# Designing a minibinder for a globin domain-containing protein

The target is a globin domain-containing protein from Eleutherozoa.

Target sequence: MGCSSSTADVKRGGYSNGKLPEPSAPPPPDPRLPLTARQKFSLEKSWKAVQRNMEEVGMNTLLRLFKEDPSIQDLFPSFKGQTEHQLRNDMGFENQAVMILNIFDEVVEQLNNLDAAISLLTKTGKKHSMIDPDMMMKFEKPFLETVKETLEDRYNEKIEAIYITFTKFVLDHVITGMKGT

Starting binder: SDEDEIRALYGDLFFMLPRLDDDGNDEATERARERLLRFPPHRSEAEIDAWLAEQRRKYDRFQELLRRAQ

The predicted pose of the binder on its target:
Amino acid sequence: MGCSSSTADVKRGGYSNGKLPEPSAPPPPDPRLPLTARQKFSLEKSWKAVQRNMEEVGMNTLLRLFKEDPSIQDLFPSFKGQTEHQLRNDMGFENQAVMILNIFDEVVEQLNNLDAAISLLTKTGKKHSMIDPDMMMKFEKPFLETVKETLEDRYNEKIEAIYITFTKFVLDHVITGMKGT
Amino acid sequence: SDEDEIRALYGDLFFMLPRLDDDGNDEATERARERLLRFPPHRSEAEIDAWLAEQRRKYDRFQELLRRAQ
């Protein structure tokens, strides 16, 4: 008798109906970050390509942002008036670029501890309450474009959906902290 | 002016601000240090410590100016 237990994931709330539990069945997603366990694993695995290129991903995100809205570059006295070539050779710009990605990296580290992740992000937001939250949302597009470039052939519709969800989670909680509500 | 300097320091510190606390809690700064060492471009401890010390000096100045503006 060839029985398959591949349908275990259709049940909600756990064990029922007299069937043996399916130990590989993933838990339901936390509604605060609606990624399944499989999606979190895919995020963690793909994120390793970003980790290997942290400085470059951060710099390319900022440079895309400055190109799309040059007034944002003027908010940084050390970067104001500098060309892309000058910035890519500026240690301060390199370090700030890594600091952007470190926030995302800490959240990836805490995908299974959302209380800690949200606390980090709201604290980050409180430190940025002197700027318009709409400016903070301008990081979304350049970040996602840079991730797409970094992931190359790994980037598909499933990965794209994961990164959009992840990026919105990060930025929404930063903005919540900026507003103090 | 103090207001111009506050704005300039805020911009210079922008992405470091979450790693710098008023209350002497070094945990966030230490996590930033560990990540700067671990990920590319893999700077030396001396370079990272010098840069972090400069960020701390800027932050202390920024906080002083904010207190004066109260």

All structures and binding effects here are computed predictions, however plausible, and none has been measured.

## Design 1: L36F, R43A

In the starting binder, our current lead, L36 rests on target V98 and M99. R43 forms salt bridges with target E55 and E94 and contacts M91 and N95. Would L36F with R43A likely compromise the binder's hold?

Result: Yes, the predicted hold is far weaker. The pose shifts, F36 only grazes target N102, and A43 has no lasting contact. Lost charge pairing and extra bulk could both contribute.

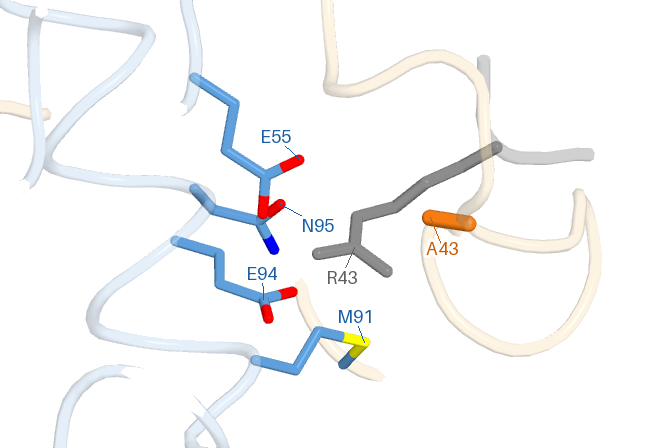
R43A beside target E55, M91, E94 and N95, with the old side chain gray, the new one orange and target residues blue. Only one of the repeated predictions is pictured each time, with dashes for its possible hydrogen bonds; the text follows the consensus of the predictions, so the two can differ.

## Design 2: F15Y, R19P

Binder F15 nestles among target L62, F76, Q96, I100 and F139, while R19 pairs with target E106. Do F15Y and R19P strengthen binding?

Result: No, predicted binding gets much weaker. Y15 keeps only target I100, and P19 lies against K123 and K127. The largely nonpolar pocket may resist a hydroxyl, while proline removes a salt bridge and constrains the loop.

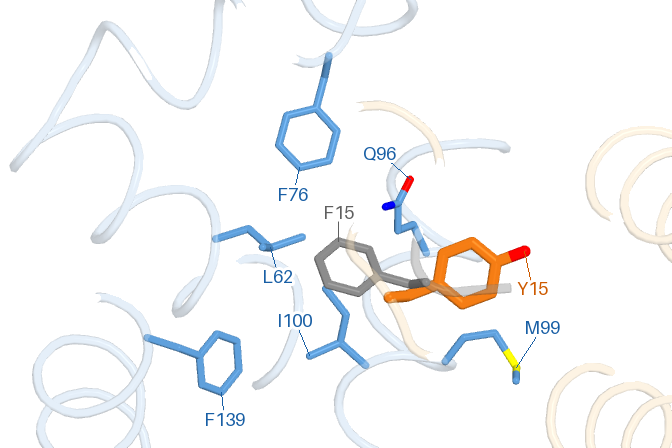
F15Y with target L62, F76, Q96, I100 and F139.

## Design 3: F15T, L20Q, L36S, F39H

Binder F15 fills that pocket, L20's backbone hydrogen-bonds to target K127, L36 covers V98 and M99, and F39 meets Q51, M54 and D105. Are these mutations positive, negative or null for affinity?

Result: Strongly negative, most likely. No reliable pose emerges. Making four hydrophobic residues polar probably strips away too much packing.

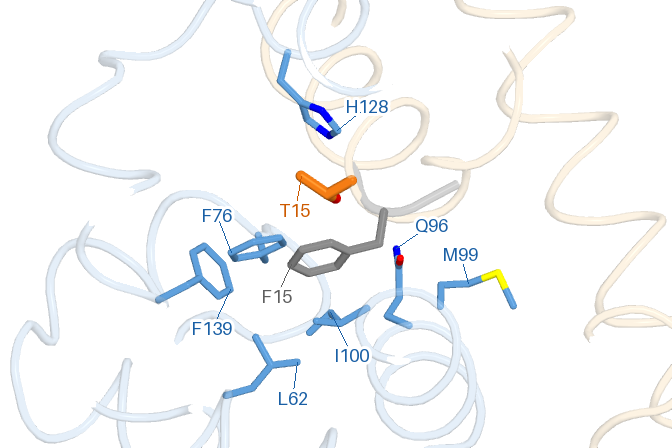
F15T, laid onto the lead's pose, near target L62, F76, I100 and F139.

## Design 4: F14L, F15Y, L20M, P41Y

Binder F14, beside F15, touches target F76, H128, I131 and M136. L20 bonds to target K127, and P41 leans on E55. Would these four mutations likely loosen the hold?

Result: Yes, the modelled hold weakens. L14 loses target M136, Y15 loses L62 and F139, and M20 merely brushes K127. Y41 adds target V98, apparently too little to compensate.

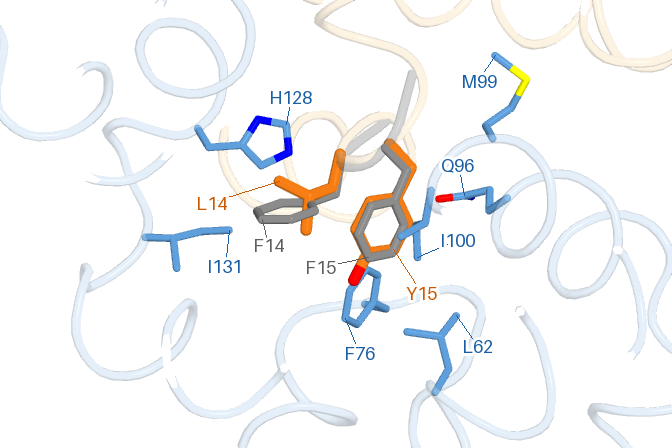
F15Y and F14L with target L62, F76, I100, H128 and I131.

## Design 5: Y10H, L13P

Binder Y10 covers target M130 and I131 and hydrogen-bonds to the H128 backbone. L13 skims target Q96. Do Y10H and L13P strengthen binding?

Result: No, predicted binding is far weaker, with no dependable pose. Proline may disrupt the first helix, and histidine offers less nonpolar surface.

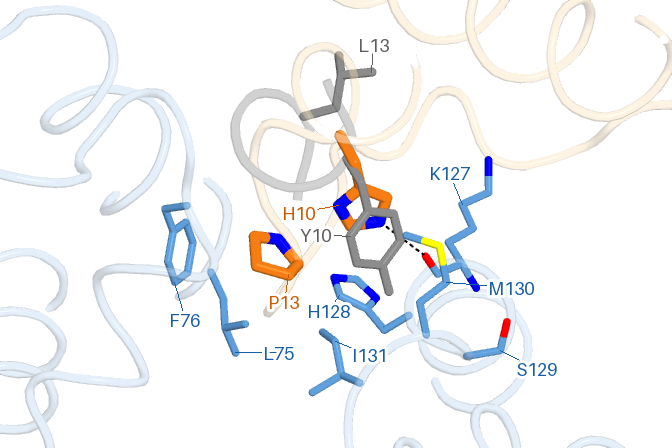
Y10H and L13P near target F76, H128, M130 and I131.

## Design 6: L17F, P18D

Binder L17 lies against target K127, and P18 against T124 and H128. How would you rate L17F with P18D for affinity?

Result: Negative, most likely. F17 adds target H128, which D18 gives up while hydrogen-bonding to T124. Salt bridges to target K123 and E55 disappear, so the new contacts may come at a cost elsewhere.

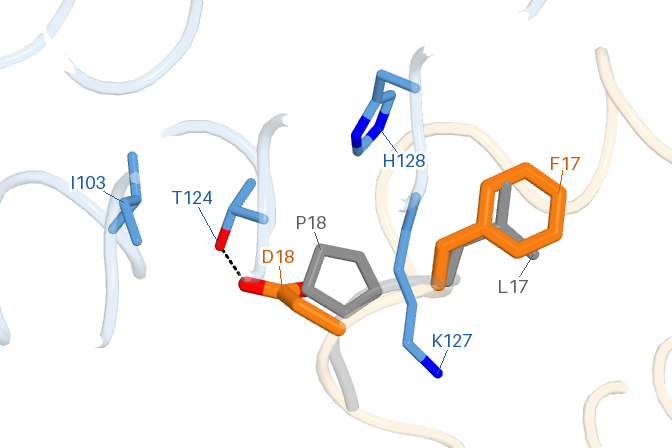
P18D and L17F with target I103, T124, K127 and H128.

## Design 7: G11I, W51Y

Binder G11 sits just within reach of target L75, F76 and P77, while W51 rests on N95. Would G11I with W51Y likely compromise the hold?

Result: Yes, severely, in the prediction. I11 presses on all three neighbours, Y51 scarcely reaches target N95, and binder F15 loses its backbone bond to Q96. Isoleucine may crowd a close approach, or the smaller ring at 51 may give less support.

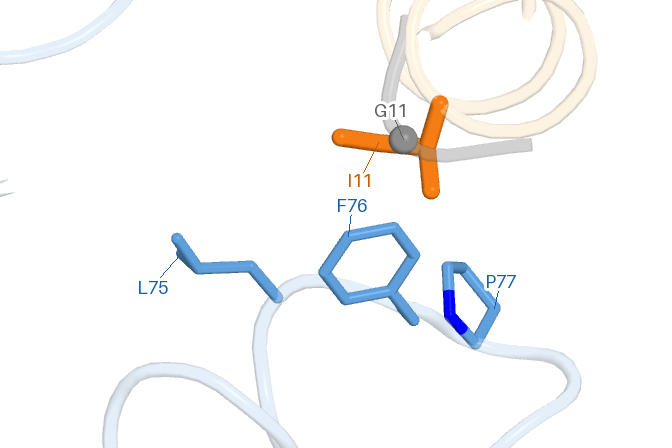
G11I against target L75, F76 and P77.

## Design 8: Y10W, F15Y

Binder Y10 covers target M130 and I131, and F15 occupies the pocket around F76. Do Y10W and F15Y strengthen binding?

Result: No, computed binding gets weaker. W10 keeps its packing and bonds to the target K127 backbone, but Y15 again retains only I100. Tyrosine at 15 is the likelier problem, though it is never tested alone.

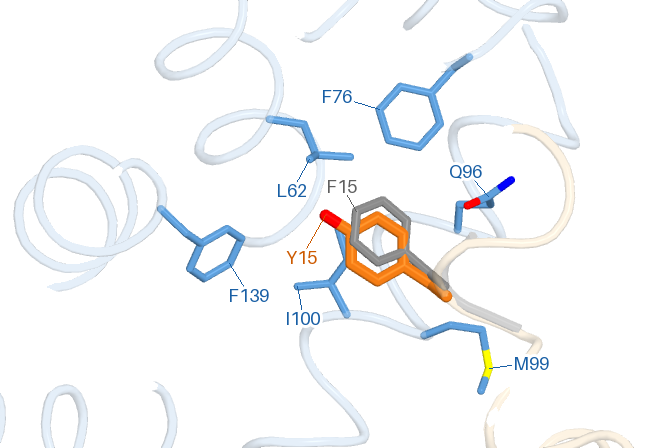
F15Y among target L62, F76, I100 and F139.

## Design 9: I6F, F14T, L36W, R43M

Binder I6 grazes target M130, F14 packs between F76 and H128, L36 covers V98 and M99, and R43 pairs with E55 and E94. Are these mutations positive, negative or null for affinity?

Result: Very negative, most likely. The model finds no convincing pose. Losing an aromatic ring and a charge may outweigh any benefit from added bulk.

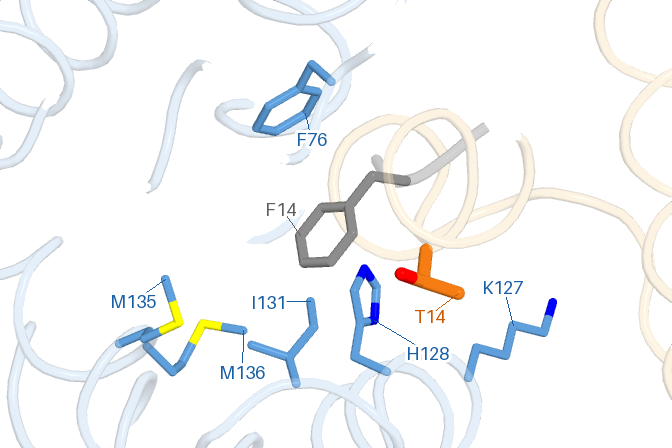
F14T near target F76, H128, I131 and M136.

## Design 10: Y10F, P18D

Binder Y10's hydroxyl bonds to the target H128 backbone, and P18 touches T124 and H128. Would Y10F with P18D likely compromise the hold?

Result: Unlikely; the hold probably stays the same, and the current lead stands. F10 packs against target H128, M130 and I131, while D18 bonds to T124. The hydroxyl seems dispensable, and L17F becomes the stronger suspect in design 6.

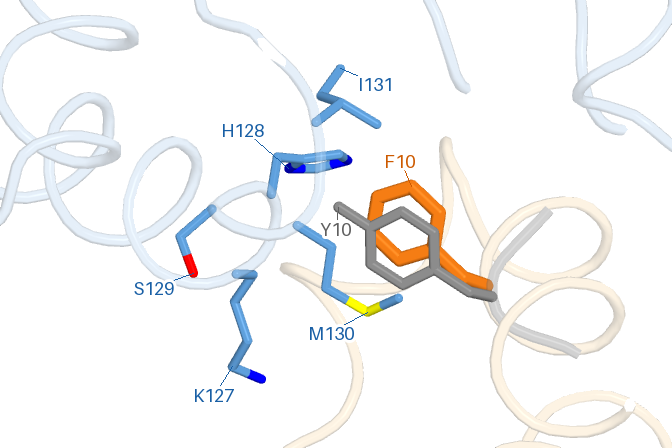
Y10F with target H128, M130 and I131.

## Design 11: Y10F, M16N, R19F, F39Y

Binder Y10 covers target M130 and I131, M16 touches M99, R19 pairs with E106, and F39 meets Q51, M54 and D105. Do these four mutations strengthen binding?

Result: Yes, predicted binding strengthens, and all four carry into the new lead. F10 and N16 keep their packing. F19 trades a salt bridge for contact with target M99, N102 and I103, and Y39 adds hydrogen bonds to Q51 and D105. These last two changes plausibly help, though neither is isolated.

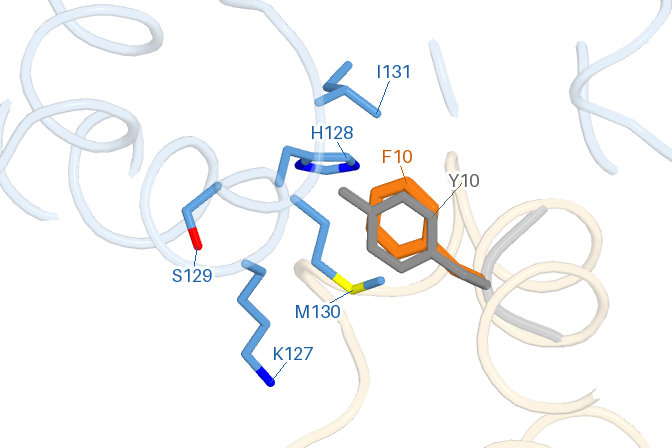
Y10F beside target K127, H128, M130 and I131.

## Design 12: F19Y, N25S

In the current lead, F19 lies on target M99, N102 and I103, while N25 has no stable target contact. How would you rate F19Y with N25S for affinity?

Result: Positive, most likely, and both mutations are kept. Y19 preserves the packing and hydrogen-bonds to target E106 and the N102 and I103 backbone. S25 still has no stable contact, so the hydroxyl, which finds polar partners here, is the likelier contributor.

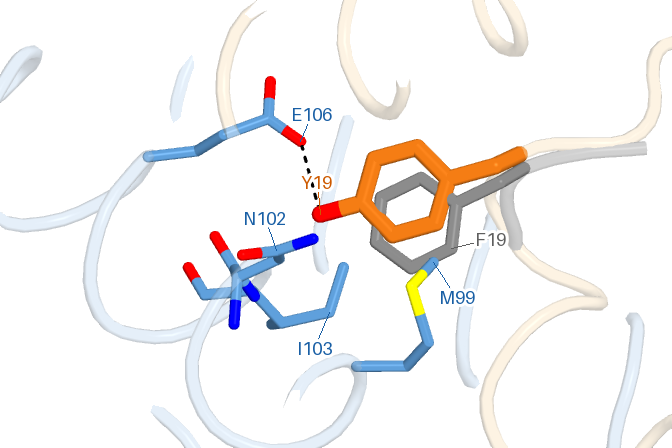
F19Y with target M99, N102, I103 and E106.

## Design 13: F14E, L17K

The current lead's F14 touches target F76, H128, I131 and M135, and L17 touches K127 and H128. Would F14E with L17K likely weaken the hold?

Result: Yes, the expected hold is far weaker. E14 gains a hydrogen bond to target H128 but loses F76 and M135, and K17 keeps only K127. Charge in a hydrophobic site and lysine beside lysine are both probably costly.

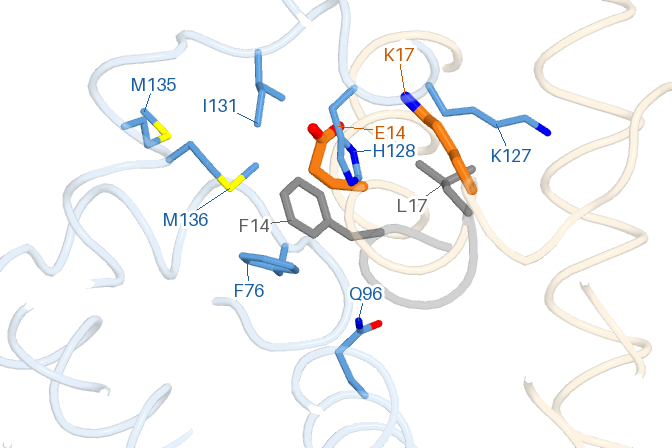
F14E and L17K with target F76, K127, H128, I131 and M135.

## Design 14: N16M, P40V

Binder N16 touches target M99, and loop residue P40 touches R52. Do N16M and P40V strengthen binding?

Result: Yes, modelled binding strengthens, making this the current lead. The restored M16 rests on target M99, and V40 packs against V98. Matching nonpolar side chains to this nonpolar patch may explain the gain, but their shares are unknown.

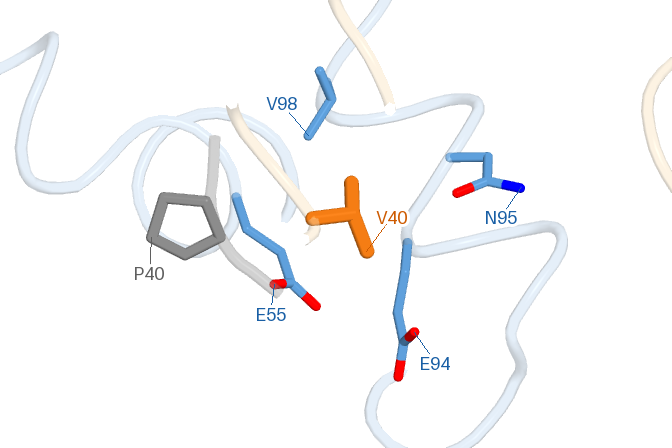
P40V near target E55, E94, N95 and V98, with the old binder laid onto the new pose.

## Design 15: F15L, F62T

The current lead's F15 reaches target F139 in its pocket, and F62 rests on M130. Are F15L and F62T positive, negative or null for affinity?

Result: Negative, most likely, so neither is kept. L15 falls short of target F139, and T62 leaves M130. Binder I6 and F10 also lose contacts, suggesting that F62 may support that corner.

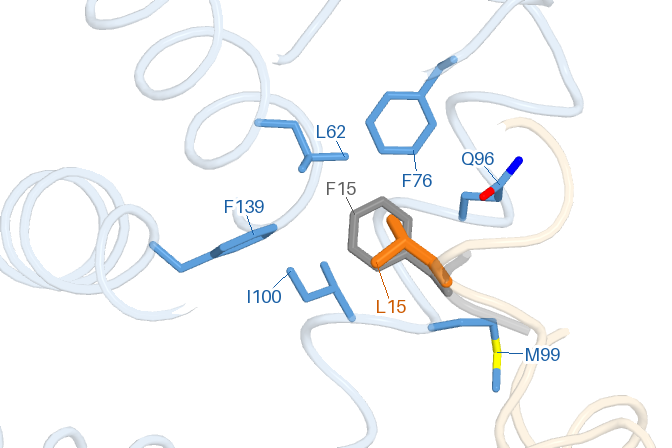
F15L with target L62, F76, I100 and F139.

## What this target wants

Design 14 is the best overall, predicted to bind far better than the start. It carries Y10F, R19Y, N25S, F39Y and P40V.

Final binder: SDEDEIRALFGDLFFMLPYLDDDGSDEATERARERLLRYVPHRSEAEIDAWLAEQRRKYDRFQELLRRAQ

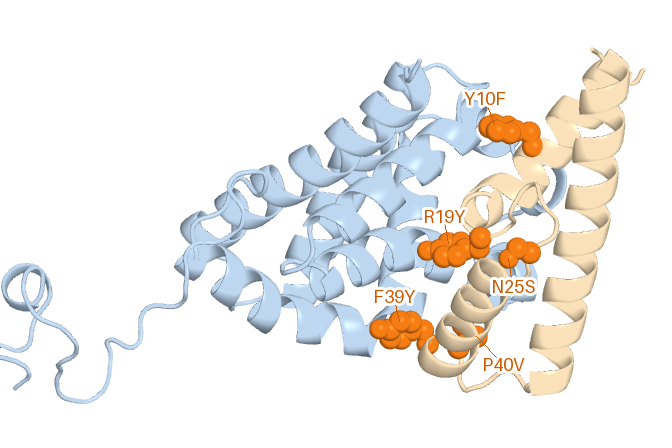
The final complex, with the target pale blue, the binder pale orange and side chains that differ from the start as orange spheres.

The predictions favor phenylalanine at binder positions 14 and 15, filling the hydrophobic site around target F76, I100, I131 and F139. They also favor aromatic rings at 10 and 62 against target M130, and nonpolar M16, L36 and V40 over target V98 and M99. Tyrosine suits binder positions 19 and 39, where the ring packs and the hydroxyl reaches target E106 or D105. Binder R35 and R43 supply positive charge to the target's acidic residues, while D21 and D22 pair with target K123 and K127.

They argue against smaller or more polar residues at binder 14 and 15, proline in the first helix, added bulk at 11 or 36, and removing R43's charge. Every design changes several residues, so these lessons about single positions remain inferences.